User: The target is a putative gamma-glutamylcyclotransferase from Thermomonosporaceae, possibly a single domain of it: MDPEALFVYGSLQFPEVLFALIDRVPDHEPVAAEGWRVTTLPGRVYPGLVPARTTATGYLLTGLTPQEWQVLDAFEDPVYELVRVDLADGRHGWTYACNEGADVGPDDWSPEHFETQHLPAYVIRCEAWRRRYEASEQVS

The starting design is a 63-residue minibinder: QLPQPRPFKSRAEAEEFVRRLYREGYISERTLRGLLRSLKDAEQAYELLKEVIAVIEEERRQQ

A model of the two together, with the target as the first chain:
Amino acid sequence: MDPEALFVYGSLQFPEVLFALIDRVPDHEPVAAEGWRVTTLPGRVYPGLVPARTTATGYLLTGLTPQEWQVLDAFEDPVYELVRVDLADGRHGWTYACNEGADVGPDDWSPEHFETQHLPAYVIRCEAWRRRYEASEQVS
Amino acid sequence: QLPQPRPFKSRAEAEEFVRRLYREGYISERTLRGLLRSLKDAEQAYELLKEVIAVIEEERRQQ
Repeated sequence: MDPEALFVYGSLQFPEVLFALIDRVPDHEPVAAEGWRVTTLPGRVYPGLVPARTTATGYLLTGLTPQEWQVLDAFEDPVYELVRVDLADGRHGWTYACNEGADVGPDDWSPEHFETQHLPAYVIRCEAWRRRYEASEQVS
Repeated sequence: QLPQPRPFKSRAEAEEFVRRLYREGYISERTLRGLLRSLKDAEQAYELLKEVIAVIEEERRQQ
């Protein structure tokens, strides 16, 4: 069991996003989390995770360093909170799920649609965010 | 000035727009490669590149 493992179901499942944010792709493998649904978030191209009688698919990232955790946590939208998740294969991890105040859409979020129509622009956003993050760490 | 896309007549026209963004320093080499992989046809490319330009404009205002 790796209590530091991160279940990703949205934009973080794409290697280009991980490279932009933390400069590498951590060890990752396909997993599922029963009792969750990946939903659209009005006004955002990336999804939320909410309790439901369905199964969310994604990846389990392992081997994240404390610094990488800090970067990802600083990047994540305030609409999320970090919570424990049980995976279908019996492993456990953490995930960024919608908090109580999140306004969620009625539709399922499509990773295929995101990859085709949003991913390149989203990577530009991630790269710009990472540059600002690095600049703030170095003090101007 | 940041180039603005118009409806493309072909995927090749969209590719040239993307390469122009790279030549003029608006996107990284990684982003260039990602965009070229993502282009499917003229209609899809136009919608994608409108969003790309909008994001570049927004991020420049924040810097």

Where do they meet?

Reply: The binder's second and third helices lie against a mostly helical site. The target offers nonpolar surface at Phe19, Pro120, Ala121 and Ile124, alongside polar Thr116, Gln117 and His118 and charged Glu16, Arg125 and Arg132. Every structure and binding effect here is computed, not measured. Each trial edits the best binder so far, called the reference.

User: The first trial is p.Leu35Lys/p.Glu51Leu/p.Glu59Arg. Leu35 rests on target Pro120, Glu51 hydrogen-bonds to target His118, and Glu59 forms salt bridges with target Arg125 and Arg132. What happens?

Reply: The trio is predicted to diminish binding greatly, and no reliable placement emerges. Charge at a nonpolar contact, a lost hydrogen bond and repulsion between arginines could each contribute.

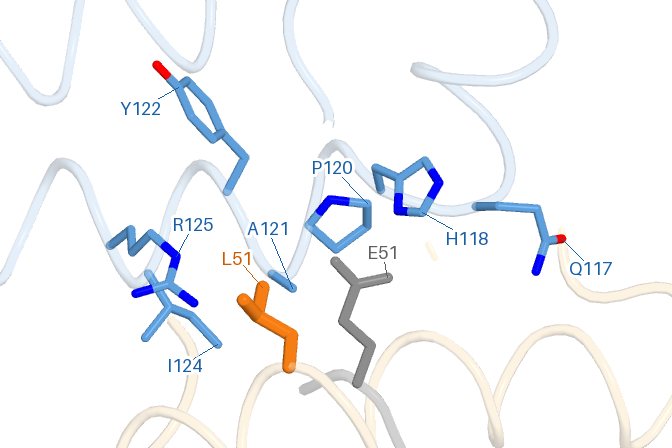
Position 51 (p.Glu51Leu) near target His118 and Ala121, with the variant laid onto the reference pose, the old side chain gray, the new one orange and target residues blue. These views use one predicted model apiece and draw its polar contacts as dashes; only those that persist from model to model count as bonds in the text.

User: What about p.Leu35Trp alone, at that contact with target Pro120?

Reply: It is a much poorer predicted binder. Tryptophan reaches target Pro120 and Ile124, but binder Thr31 leaves Ile124 and binder Gln44 loses its hydrogen bond to target Gln117. The large ring probably crowds its neighbors out of position.

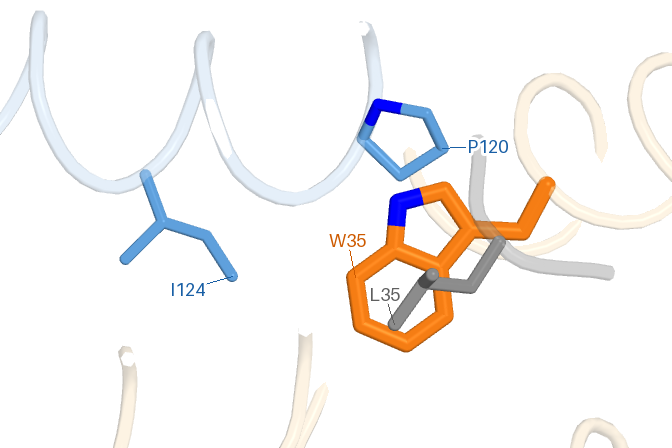
The edit p.Leu35Trp beside target Pro120 and Ile124.

User: Next is p.Lys40Ala/p.Leu48Asp/p.Glu59Asp. Loop residue Lys40 touches target Thr116, Leu48 covers target Gln117 and Pro120, and Glu59 pairs with the target's arginines.

Reply: This variant is far less likely to bind, by the model, and its position on the target is uncertain. Burying aspartate against a proline could be costly, though the shortened side chains at 40 and 59 may share the blame.

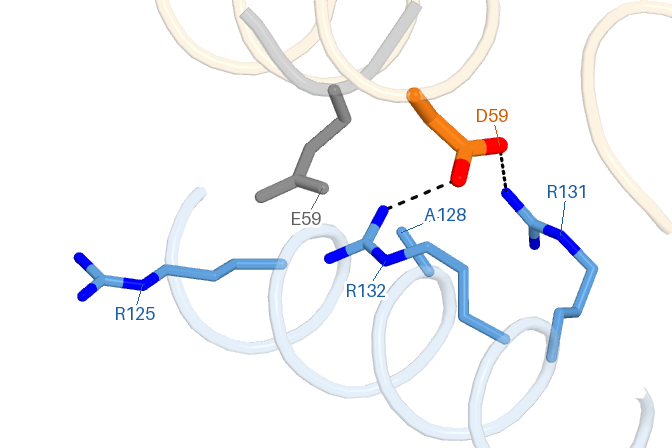
The edit p.Glu59Asp with target Arg125, Ala128, Arg131 and Arg132.

User: And p.Gly34Val? This glycine in the second helix only grazes target Pro120.

Reply: It is predicted to boost binding and becomes the reference. Valine nestles against target Glu16, Leu119 and Pro120, apparently filling space that glycine leaves empty. Binder Arg30 also gains a salt bridge to target Glu127, and binder Ser38 a hydrogen bond to the backbone of target Glu115.

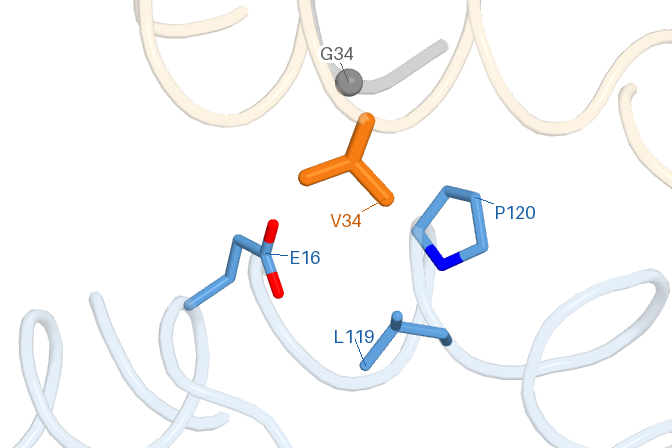
The edit p.Gly34Val among target Glu16, Leu119 and Pro120.

User: How does p.Arg6Glu fare? Arg6 sits in a loop with no lasting hold on the target.

Reply: Predicted binding is essentially unchanged, so the reference stays. Glutamate makes no lasting contact either, which probably explains why reversing the charge matters so little.

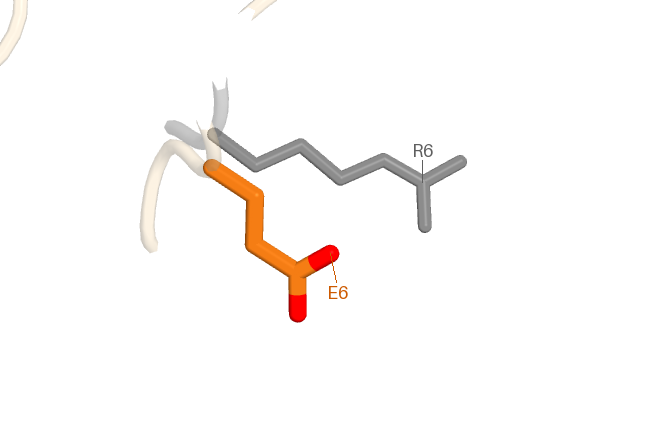
The edit p.Arg6Glu, with no target residue near enough to draw.

User: In the third helix, Val52 lies against target Ala121. What does p.Val52Phe do?

Reply: It is expected to hurt. The binder adopts a different pose, with phenylalanine on target Ile124 instead. The space beside Ala121 seems too tight for a ring.

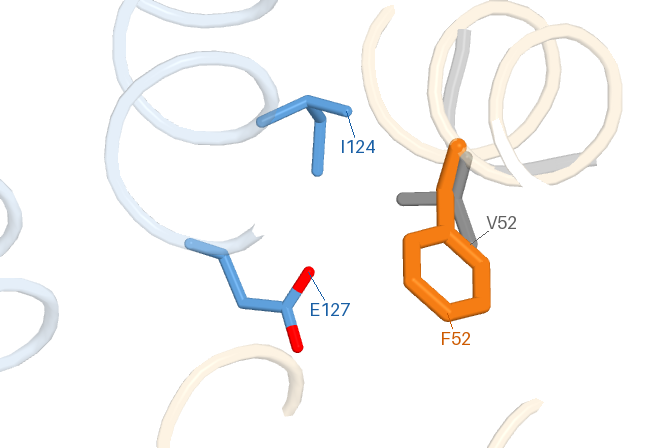
The edit p.Val52Phe near target Ile124 and Glu127, with the reference laid onto the variant's pose.

User: What of p.Lys40Ile, where lysine leans on target Thr116?

Reply: The model sees little difference. Isoleucine keeps that contact, suggesting that it needs no positive charge. The polar links from binder Arg30 to target Glu127 and from binder Ser38 to target Glu115 disappear at no evident cost.

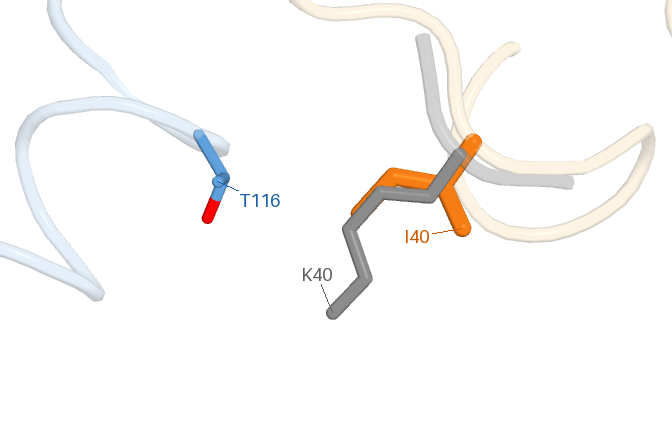
The edit p.Lys40Ile next to target Thr116.

User: Glu58 has a salt bridge to target Arg125. What follows from p.Glu58Asn?

Reply: The variant is a comparable predicted binder. Asparagine does not hold the target, and binder Glu59 loses its own bridge to Arg125. These pairs may contribute little because water competes well for exposed charges.

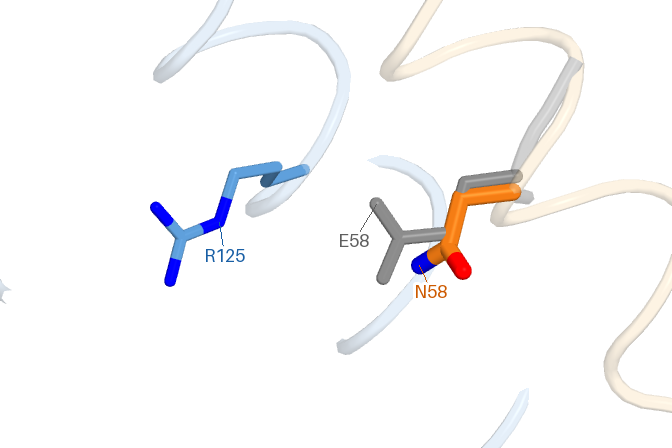
The edit p.Glu58Asn near target Arg125.

User: Consider p.Thr31Val/p.Val34Leu/p.Gln44Asn. Thr31 touches target Ile124 and hydrogen-bonds to Glu127, Val34 meets target Glu16, Leu119 and Pro120, and Gln44 hydrogen-bonds to target Gln117 and the Thr116 backbone.

Reply: Together they are expected neither to help nor to hurt. Val31 and Leu34 both reach target Val123, while the hydrogen bonds from 31 and 44 vanish and Asn44 only brushes target Gln117. Added nonpolar contact may offset the polar losses. The reference stands.

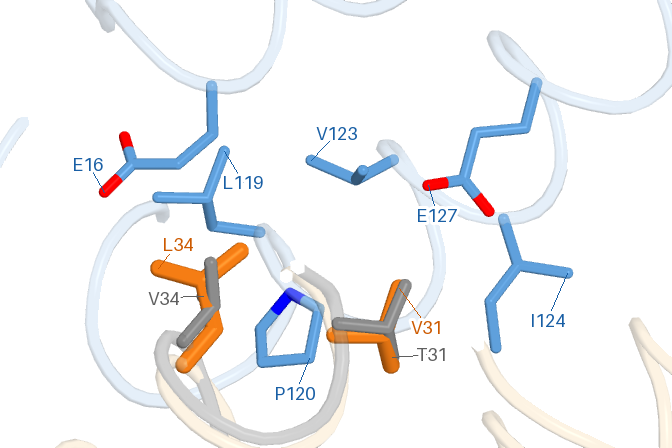
The edits p.Val34Leu/p.Thr31Val with target Leu119, Pro120, Val123, Ile124 and Glu127.

User: Now p.Glu51Ser/p.Glu58Asp/p.Glu59Arg. These glutamates engage target His118, Arg125, and both Arg125 and Arg132, respectively.

Reply: The combination is predicted to diminish binding sharply. Ser51 loses the bond to His118, Asp58 finds no stable partner, and Arg59 touches target Ile124 and Ala128 but sits close to positively charged target Arg131. Since losing the bridge at 58 is tolerated in p.Glu58Asn, positions 51 and 59 are the likelier causes.

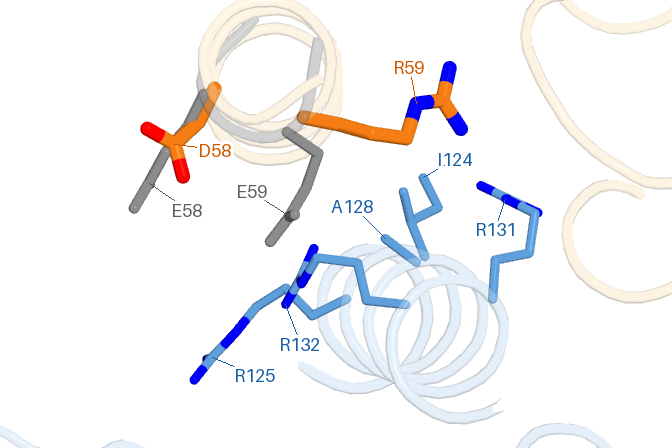
The edits p.Glu59Arg/p.Glu58Asp facing target Arg125, Arg131 and Arg132.

User: Glu47 just skims target Gln117. Does p.Glu47Thr matter?

Reply: It is about as likely to bind as the reference, by the model. Threonine has no persistent target contact, and there seems to be little to lose here.

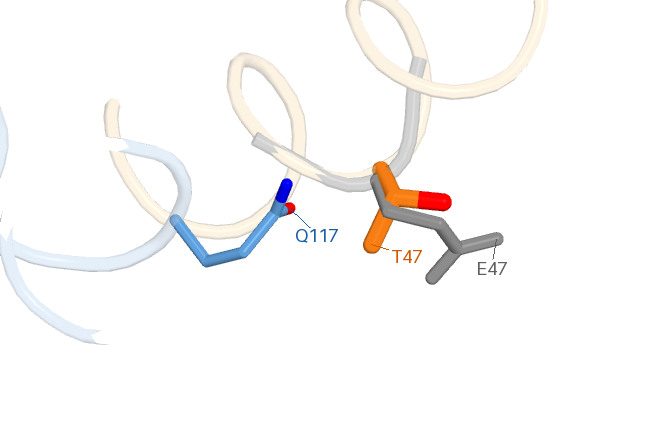
The edit p.Glu47Thr near target Gln117.

User: And p.Lys40Arg, again at the contact with target Thr116?

Reply: Predicted binding holds level. Arginine rests on Thr116 as lysine and isoleucine do, so this loop position appears permissive.

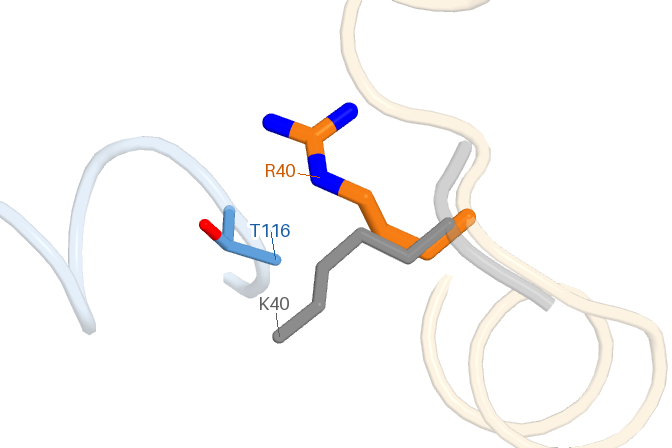
The edit p.Lys40Arg beside target Thr116.

User: Take p.Glu51Phe/p.Val55Leu/p.Glu58Gln. Glu51 bonds to target His118 and touches Ala121, Val55 sits among target Ala121, Ile124 and Arg125, and Glu58 pairs with Arg125.

Reply: This is expected to hurt badly. Phe51 keeps Ala121 but loses the hydrogen bond, Leu55 retains valine's partners, and Gln58 lets go. Binder Leu48 also comes away from target Gln117 and Pro120, so extra bulk may be lifting the third helix. No single edit can be blamed.

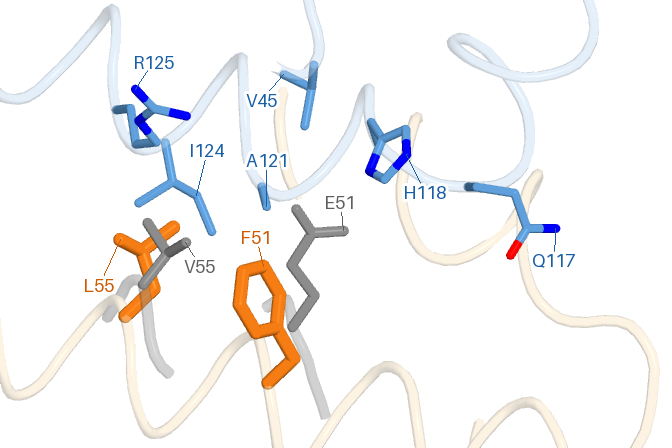
The edits p.Val55Leu/p.Glu51Phe with target His118, Ala121, Ile124 and Arg125.

User: What about p.Arg30Tyr/p.Leu35Phe/p.Lys40Thr? Arg30 lies along target Glu16, Phe19 and Val123 and pairs with Glu127. Leu35 meets target Pro120, and Lys40 target Thr116.

Reply: The result is a far poorer predicted binder. Tyr30 keeps only Phe19, Thr40 scarcely reaches Thr116, and Phe35 stays on Pro120, while binder Val55 loses target Ala121. Crowding by a ring at 35 would echo p.Leu35Trp, although the other edits may contribute.

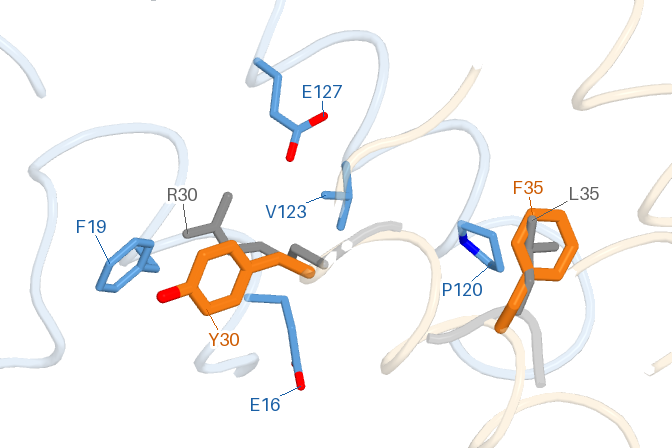
The edits p.Arg30Tyr/p.Leu35Phe with target Glu16, Phe19, Pro120, Val123 and Glu127.

User: Then comes p.Arg30Val/p.Arg37Phe/p.Glu47Arg. Arg30 has those same contacts, Arg37 forms a salt bridge with target Glu16, and Glu47 grazes target Gln117.

Reply: It is less likely to bind, by the model. Val30 keeps Glu16 and Phe19 but falls short of Val123 and Glu127. Phe37 gives up the bridge and only skims target Glu115, and Arg47 holds nothing. Reduced coverage at 30 and the missing charge at 37 are both plausible causes.

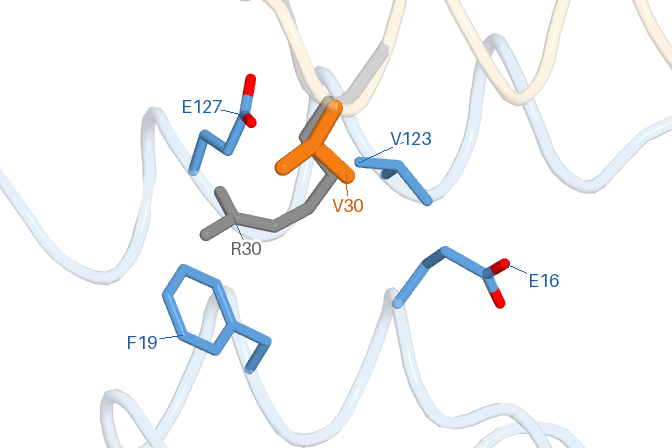
The edit p.Arg30Val with target Glu16, Phe19, Val123 and Glu127.

User: How about p.Arg30Leu/p.Leu48Val/p.Gln62Arg? Arg30 spans target Glu16, Phe19, Val123 and Glu127, Leu48 covers target Gln117 and Pro120, and Gln62 is just within reach of target Arg132.

Reply: The set is expected to help, and it becomes the reference. Leu30 gives up the Glu127 bridge, keeps the other contacts and adds target Ala20. Val48 retains leucine's partners, and binder Val52 gains target Pro120 and Ile124. Closer nonpolar packing may outweigh placing Arg62 near the like charges of target Arg125 and Arg132, but no edit is tested alone.

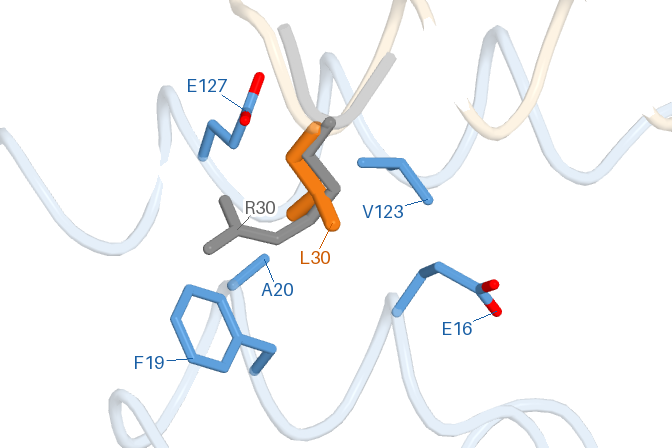
The edit p.Arg30Leu with target Glu16, Phe19, Ala20, Val123 and Glu127.

User: And p.Leu30Phe/p.Val55Ile/p.Glu59Gln? Leu30 touches target Glu16, Phe19, Ala20 and Val123, Val55 touches target Ala121, Ile124 and Arg125, and Glu59 bridges to target Arg125 and Arg132.

Reply: Predicted binding stays about the same, and so does the reference. Phe30 loses Ala20, Ile55 keeps valine's contacts, and Gln59 trades its salt bridges for a hydrogen bond to Arg132. Binder Glu47 and Glu51 gain hydrogen bonds to target Gln117, so gains and losses may cancel.

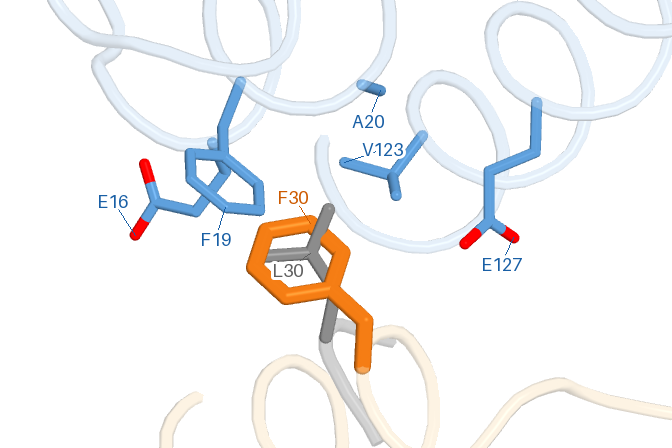
The edit p.Leu30Phe with target Glu16, Phe19, Ala20, Val123 and Glu127.

User: Which design is best overall?

Reply: The one carrying p.Arg30Leu/p.Gly34Val/p.Leu48Val/p.Gln62Arg. It is a far better predicted binder than the start, and its interface is modelled with confidence: QLPQPRPFKSRAEAEEFVRRLYREGYISELTLRVLLRSLKDAEQAYEVLKEVIAVIEEERRRQ

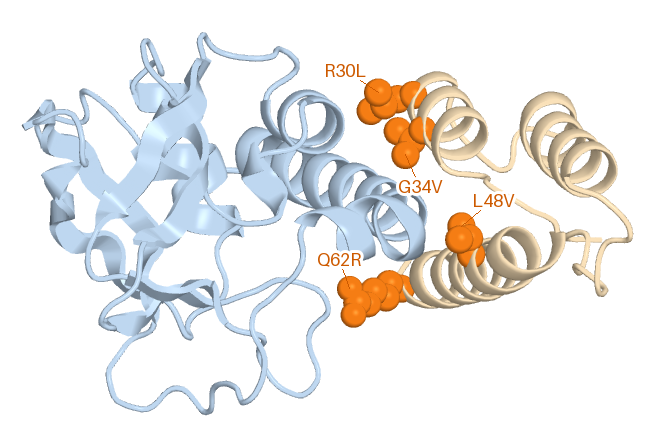
The whole final complex, with the target pale blue, the binder pale orange and side chains that differ from the start as orange spheres.

User: So what does this target want from a binder?

Reply: The predictions favor modest nonpolar side chains fitted closely over the target's Phe19 and its helical stretch from Leu119 to Ile124. On the binder, that means valine rather than glycine at 34, the clearest individual gain, along with leucine at 35 and valine at 52. Leucine at 30 and valine at 48 are favored as part of a group, and valine or isoleucine appears to suit 55.

Around that core, the predictions favor keeping binder Glu51 for target His118, Arg37 for target Glu16, and glutamate or perhaps glutamine at 59 for target Arg132, though all this rests on combined edits. Binder positions 6, 40, 47 and 58 tolerate the single substitutions tried, and Arg62 has no demonstrated benefit of its own.

The main things to avoid are aromatic rings at binder positions 35 and 52. With less certainty, the predictions also disfavor charge at 35 or 48 and arginine at 59, facing the target's own arginines.